# Shaping a minibinder against a DUF1425 protein

The target is a DUF1425 domain-containing protein from an unclassified Methylophaga, and the sequence used here may represent one domain of it. Its binding site combines strands and loops. One side includes the stretches from Y53 to S57 and from C65 to T71, while the other includes N28, A29, V31, R107 to A110, and the terminal R126 and Y127.

Target sequence: MRNWFYLSPLLLVGCIATTPVKPQLMINALVIENNSLTELHNVKIKVEQTGAYGSCSLVLLGRACSTTFPTKIYQGNPVFLTWEIQGQPRQVGPLYVQNSERIQVGRDAAVVINFQSINDVTVKFRY

The binder is a helical protein of 83 residues.

Starting sequence: MIIIEEKIKKLRELLKLRRKYGYRSSKIANKILKYKKKLIKALKELVKEEEGYSEKIEYYREKSENGEYDDEELIDNIEELIN

Structure prediction before any mutation:
């Protein structure tokens, strides 16, 4: 009984005012992690409308590469990828950063593209 | 040649440091970018007036400034060029 009553008032308090100002999200790198069973060739990454690009000629199994750039504003921009596996072109996009972690306002992040398999590509922030 | 090797060593240290401590500080990223520029400048000074080197050096500069070139690949290619 007591927890049920407290939860109800706490849910009403959950209408806490959010800040009216959009947080400034910043990125300084693109990272490709290859956790698949296949080499990735000619990986190219574009974060639309940010000027953030990345490329890696070869990403071996279990390896990663990074592209560093001057800090850029990120506003939920879609991510587009192209790559090759055994000479076969592949592409995916738009992809959006998964909200599995809290956003750290005032800090830079990398956009990390993880190949869990050749068909399972995810995009996350890493601080 | 020693200047270029020092820049390569510093860049590798910075990339290793960032891999260990993360991306949250723009200071490490800015240092990586600064040393990429210094590496290109040092390479231009070292490489004599041989044709073909100028085009490759300009390619590296353009890609590095645009952030379109893998950080480790840039270092490795320059190290191979001066070998």
């Amino acid at each position: 009984m007591r927890n049920w009553f407290y939860l109800s008032p706490l849910l009403l308090v959950g209408c806490i005012a959010t800040t009216p100002v959009k947080p400034q999200l910043m990125i300084n790198a693109l990272v490709i992690e290859n956790n698949s069973l296949t080499e990735l060739h000619n990986v190219k990454i574009k974060v639309e409308q940010t000027g953030a690009y990345g490329s890696c000629s070869l990403v071996l199994l279990g390896r990663a590469c990074s592209t560093t750039f001057p800090t850029k504003i990120y506003q939920g921009n879609p991510v587009f990828l192209t790559w090759e596996i055994q000479g076969q072109p592949r592409q995916v996009g738009p992809l959006y950063v998964q909200n599995s972690e809290r956003i750290q306002v005032g800090r830079d992040a990398a956009v990390v593209i993880n190949f869990q398999s050749i068909n399972d590509v995810t995009v996350k922030f890493r601080y | 040649m020693i200047i270029i090797e020092e820049k390569i060593k510093k860049l590798r240290e910075l990339l290793k440091l960032r891999r260990k401590y993360g991306y949250r500080s723009s200071k490490i990223a800015n240092k990586i970018l600064k040393y990429k520029k210094k590496l290109i400048k040092a390479l231009k000074e070292l490489v004599k007036e041989e044709e073909g080197y100028s085009e490759k050096i300009e390619y590296y500069r353009e890609k590095s400034e645009n952030g379109e070139y893998d950080d480790e690949e840039l270092i490795d290619n320059i190290e191979e060029l001066i070998n």

At the outset, binder Y23 and R24, in the loop between helices 1 and 2, lie against the second side of the site. Binder R18, I32 and L33 gather around target T68, and binder D70 and D71, at the entrance to helix 4, hydrogen-bond to the target's strands.

All structures and effects on binding described here come from computation, not experiment. Each round makes one replacement in the baseline, meaning the best design so far.

## The contact loops and neighboring helices

Round 1 makes D70E, in the loop before helix 4, and is predicted to help binding. The original aspartate packs against target C56, hydrogen-bonds to the backbone of S66, and pairs its own backbone with that of S55. Glutamate gives up the S55 pairing but keeps the other contacts and also reaches target C65. Its extra methylene probably lets it cover more of the strand surface while still presenting a carboxylate. D70E enters the baseline.

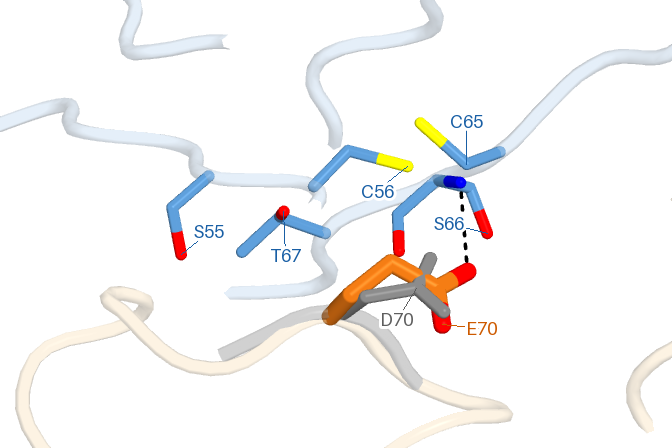
D70E beside target S55, C56, C65, S66 and T67, with the old side chain in gray, the new one in orange and target residues in blue. Only one of the repeated predictions is pictured each time, with dashes for its possible hydrogen bonds; the text follows the consensus of the predictions, so the two can differ.

Round 2 tests R24S, and the binder's modelled hold is essentially unchanged. In the loop after helix 1, arginine packs against target R107 and Y127 and pairs with the backbone of D108, although its positive charge lies close to that of R107. Serine preserves the packing and pairing and replaces the charge conflict with a hydrogen bond to R107. Binder E70 also picks up target S66. The contacts do not explain why these apparent gains count for so little, and the baseline keeps R24.

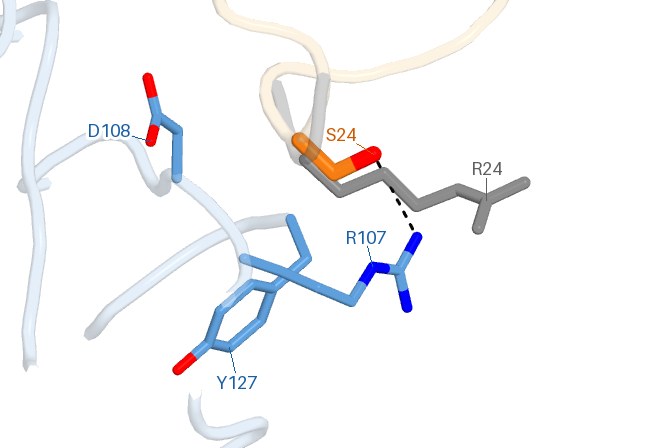
R24S with target R107, D108 and Y127.

Round 3 introduces R18Y in helix 1, giving a looser predicted hold than the baseline. Arginine hydrogen-bonds to target S66 and T68 and packs on T68, whereas tyrosine only rests against S66. The following loop shifts too: binder Y23 leaves target N28, A29 and A109 and meets A64. Binder G22 gains a backbone hydrogen bond to target R126, but binder R19 approaches the like charge of target R63. A rigid ring seems a poor substitute for a flexible group that can bridge neighboring hydroxyls. R18 stays.

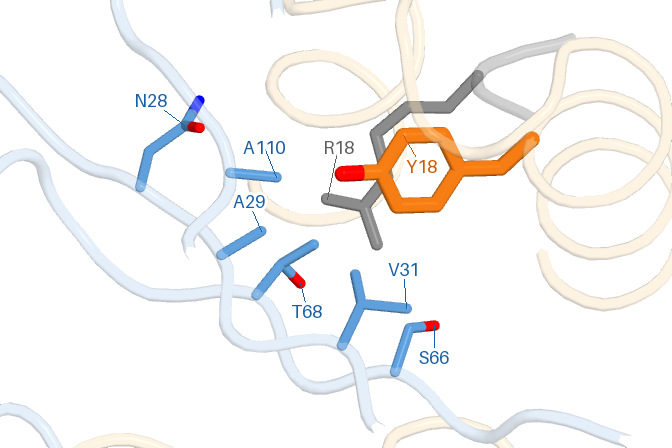
R18Y with target N28, A29, V31, S66, T68 and A110.

Round 4 places E65M in helix 3, a replacement that is likely neutral for binding. Glutamate has no lasting contact with the target, and methionine merely grazes target P70, while binder E68 loses its backbone hydrogen bond to target S55. A hydrophobic side chain probably gains little where there is so little surface to cover. It is not adopted.

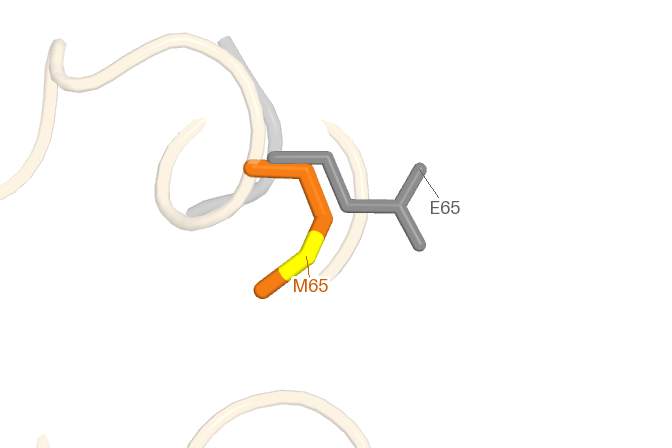
E65M, with no target residue near enough to be drawn.

Round 5 makes A29Q in helix 2 and appears, by prediction, to hurt binding greatly. The binder's alanine sits against target N28. Glutamine instead hydrogen-bonds to target S66 and packs on T68, and binder R18 loses its contacts with those same residues. Binder Y23 picks up target A64 and C65. The longer side chain seems to compete with R18, showing how a new hydrogen bond can come at the expense of an existing network. Alanine is retained.

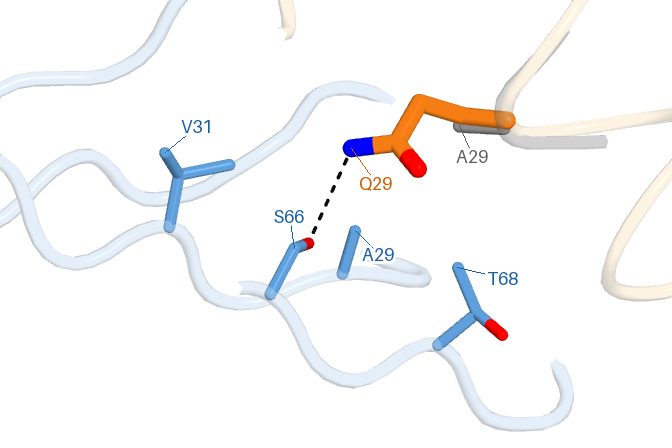
A29Q with target A29, V31, S66 and T68, the old binder superimposed on the new pose.

## The loop along target S55

Round 6 tests Y69M, and the variant's computed hold is stronger. Neither tyrosine nor methionine does more than brush target S55 and T67, so the informative changes are in the neighbors. Binder E68 releases target Y53 and S55, while binder G67 and E70 each form backbone-to-backbone hydrogen bonds with S55. A slimmer, more flexible side chain may allow the loop to settle along the strand. Y69M joins D70E in the baseline.

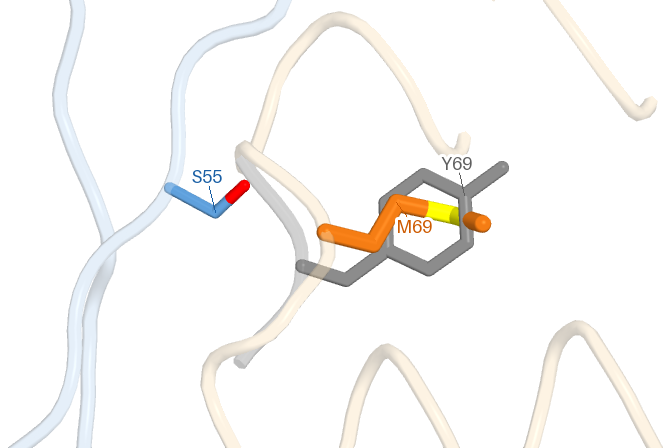
Y69M beside target S55.

Round 7 applies E70D, and the predicted hold is much looser than the baseline's. Glutamate at this stage pairs with the backbone of target S55, hydrogen-bonds to that of S66, and packs against C56, C65 and S66. Aspartate only skims this surface, and binder D71 also stops packing on S66. The charge is the same, so reach is the likely difference, in agreement with round 1. Aspartate did make firm contacts alongside Y69, which suggests that the cost of shortening depends on the surrounding loop. E70 stays.

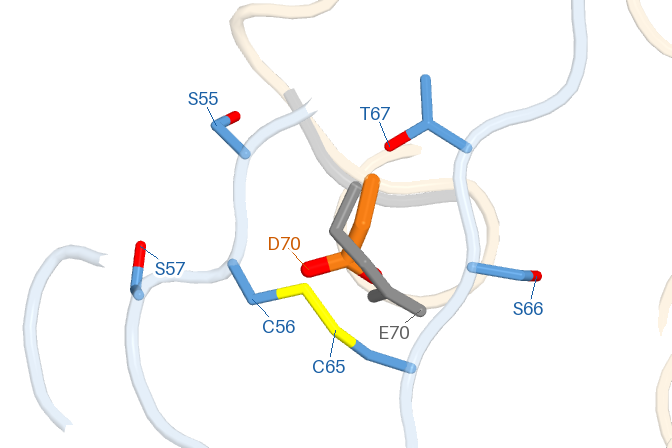
E70D with target S55, C56, S57, C65, S66 and T67.

Round 8 substitutes E70L, which is expected to be highly detrimental to binding. The binder adopts a different pose, in which leucine packs against target I73 and none of glutamate's strand contacts remain. Leucine offers hydrocarbon surface but has no side-chain hydrogen-bond acceptor. Together with the aspartate results, this suggests that the position needs both length and a polar tip. The replacement is discarded.

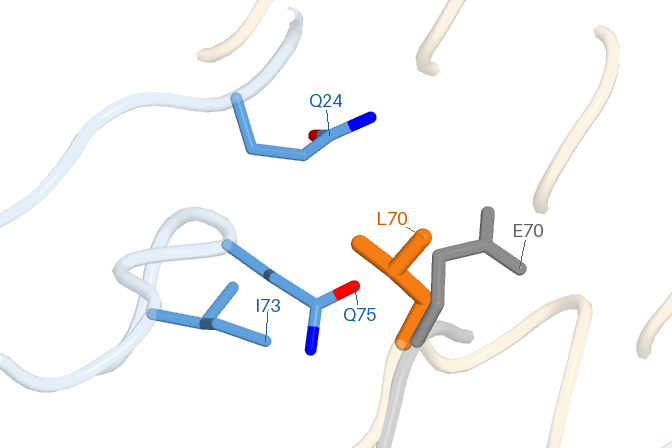
E70L with target Q24, I73 and Q75, the old binder superimposed on the new pose.

## Helix 2 and the loop leading into it

Round 9 makes I32Y, with a large predicted loss of binding. Both side chains pack against target T68, but with tyrosine present, binder R18 loses its hydrogen bond to S66 and its packing on T68. Binder Y23 loses its backbone bond to target N28 and meets S66. Binder G22 bonds to target R126, but binder R24 also moves near that positive charge. The larger ring probably crowds the group around T68 and displaces the loop. I32 is kept.

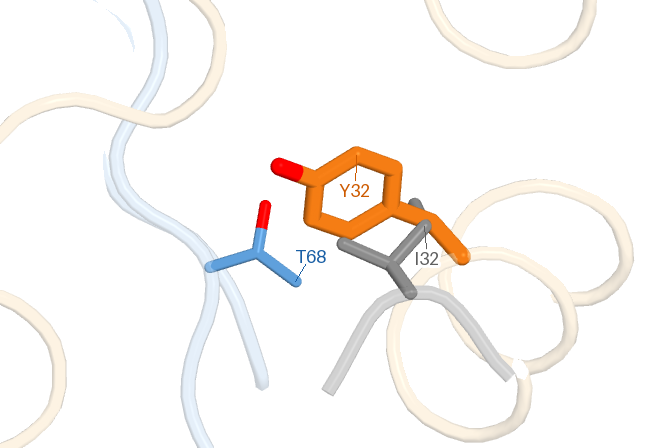
I32Y against target T68.

Round 10 tests K36R, farther along helix 2, and the modelled hold is much weaker. Lysine makes only glancing contact with target T68, whereas arginine hydrogen-bonds to its backbone. Across the interface, binder R24 loses a hydrogen bond that it makes to the backbone of target Y127 in the current baseline. This exchange does not readily account for so large an effect. The baseline retains lysine.

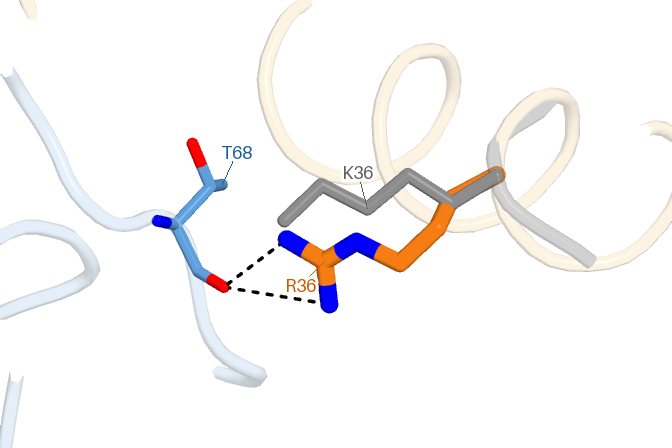
K36R beside target T68.

Round 11 introduces S25Q just before helix 2, leaving a far looser predicted hold than the baseline. Serine lies lightly against target N28, while glutamine pairs through its backbone with target Y127. Binder S26, N30 and K36 gain hydrogen bonds to target D108, N28 and T68, respectively. However, binder Y23 loses target N28 and A29, and binder R18 no longer packs on T68. The larger residue seems to reseat the loop, and the added bonds evidently do not compensate. S25 stays.

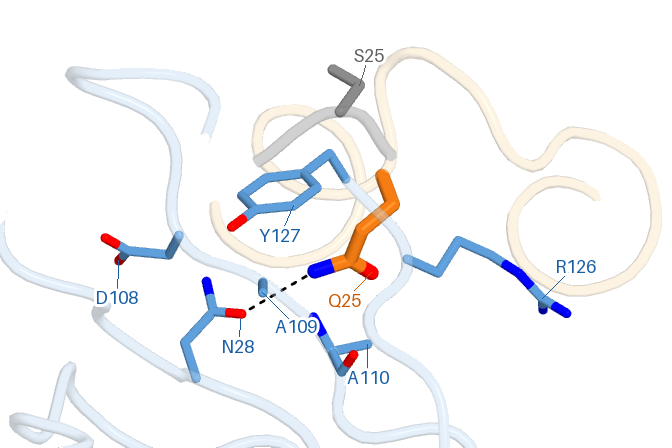
S25Q with target N28, D108, A109, A110, R126 and Y127, the old binder superimposed on the new pose.

## Either side of the helix 4 entrance

Round 12 places E73I in helix 4 and is likely to be very damaging to binding. Glutamate hydrogen-bonds to target S57, which isoleucine can only brush. Binder E70 also loses its hydrogen bonds to the backbones of target S55 and S66, and binder R24 loses its bond to Y127. The polar link to S57 may therefore help hold the neighboring loop against the strands. Glutamate remains.

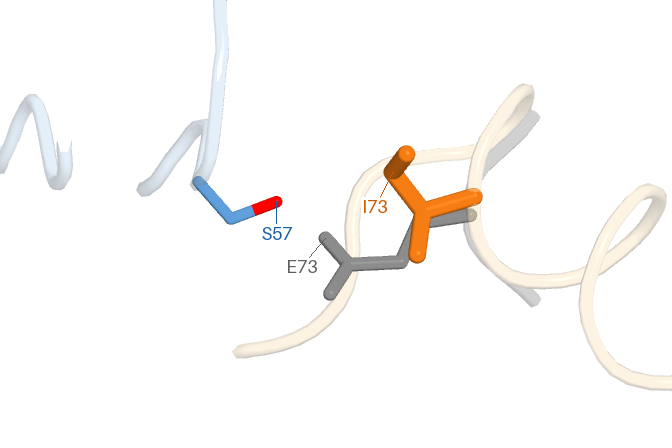
E73I beside target S57.

Round 13 makes E68M in the preceding loop and seems not to matter for predicted binding. Since round 6, this glutamate has had only marginal contact with target S55. Methionine packs against target Y53, a reasonable partner for a hydrophobic side chain, but the contact may be too peripheral to add much. The baseline is unchanged.

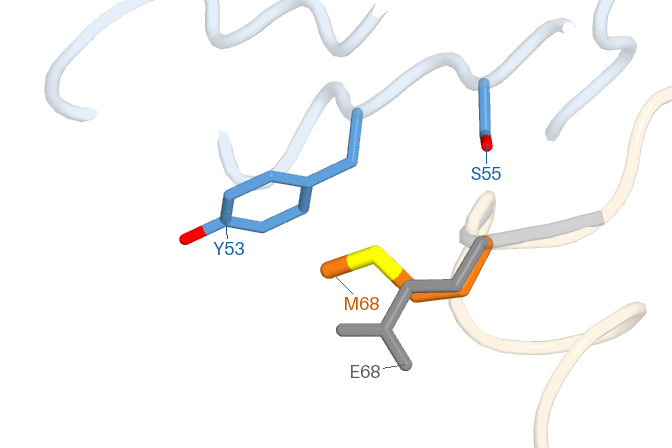
E68M with target Y53 and S55.

## From helix 1 into helix 2

Round 14 tests Y23K, and the variant's predicted hold is far weaker. In the baseline, this loop tyrosine packs among target A29, V31, A109, A110, R126 and Y127, and its backbone hydrogen-bonds to N28. With lysine, no reliable binding arrangement emerges, so new contacts cannot be assigned. A narrow, charged chain is probably ill suited to a largely nonpolar patch bordered by R126. Y23 is retained.

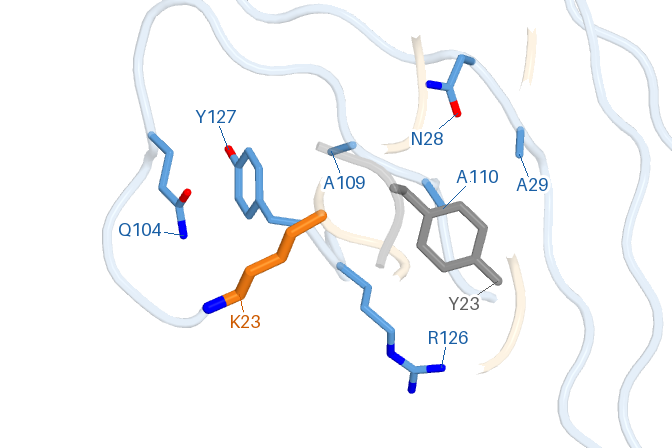
Y23K with target N28, A29, Q104, A109, A110, R126 and Y127, the variant superimposed on the earlier pose.

Round 15 applies R18Q in helix 1, and the computed hold is much looser than the baseline's. Glutamine keeps a hydrogen bond to target S66 but loses arginine's contacts with T68. As in round 3, binder Y23 leaves target N28, A29 and A109 for A64, here also touching S66, and binder G22 bonds to target R126. The shared pattern suggests that arginine's reach to T68 helps keep the tyrosine loop in place. R18 stays.

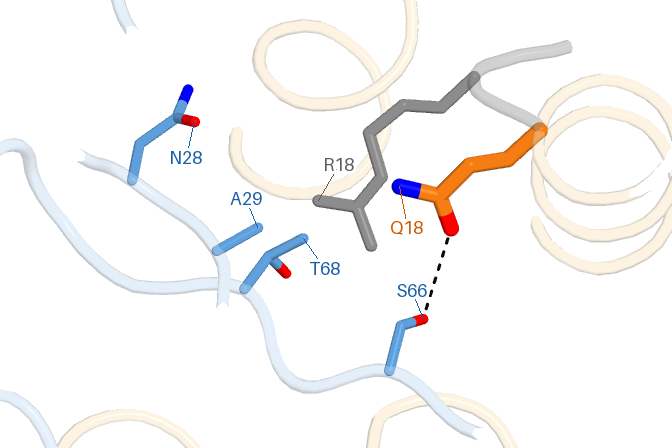
R18Q with target N28, A29, S66 and T68.

Round 16 substitutes S26I at the start of helix 2, which is expected to harm binding severely. Serine only grazes target N28, T71 and D108, yet the isoleucine variant cannot be placed on the target with confidence. These light contacts leave the cause uncertain, though a branched hydrophobic group may fit poorly in so polar a space. It is not carried forward.

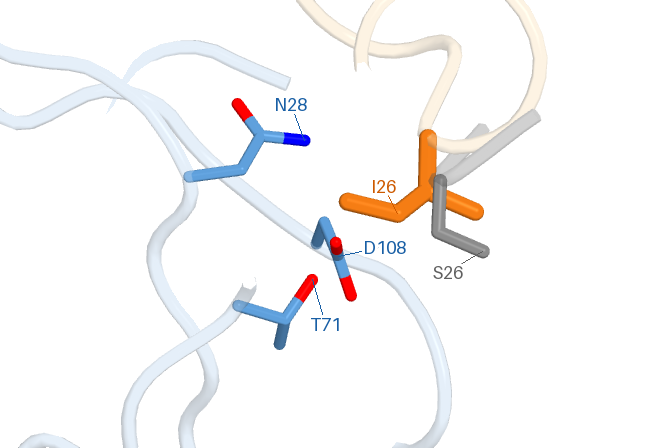
S26I with target N28, T71 and D108, the variant superimposed on the earlier pose.

## The complete interface

The best design is Y69M/D70E. It is predicted to bind far better than the starting design, and its interface is modelled with confidence.

Final sequence: MIIIEEKIKKLRELLKLRRKYGYRSSKIANKILKYKKKLIKALKELVKEEEGYSEKIEYYREKSENGEMEDEELIDNIEELIN

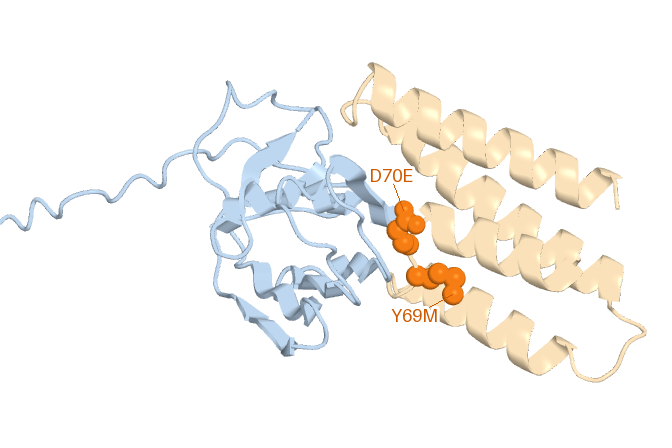
The final complex, with the target in pale blue, the binder in pale orange and the side chains that differ from the start as orange spheres.

Along the target's strands, the predictions favor a long acidic side chain at binder position 70, lying over target C56 and C65 and hydrogen-bonding to the backbone of S66. They prefer methionine to tyrosine at 69, apparently because the loop can then pair with target S55, and glutamate to isoleucine at 73, opposite target S57. Binder D71 bonds to target S66 and T68, and binder L33 covers T68 to P70, although neither was varied.

Across the rest of the site, the predictions favor an aromatic Y23 on the patch around target A29, V31, A109 and A110, and a long hydrogen-bond donor, R18, spanning target S66 and T68. They favor keeping binder positions 25, 26 and 29 small, with isoleucine at 32 and lysine at 36. The replacements tried at 24, 65 and 68 make little predicted difference. The changes to avoid are those that shorten position 70 or remove its polar tip, put a positive charge at 23, or add bulk that unseats R18 and Y23, even when they bring new hydrogen bonds.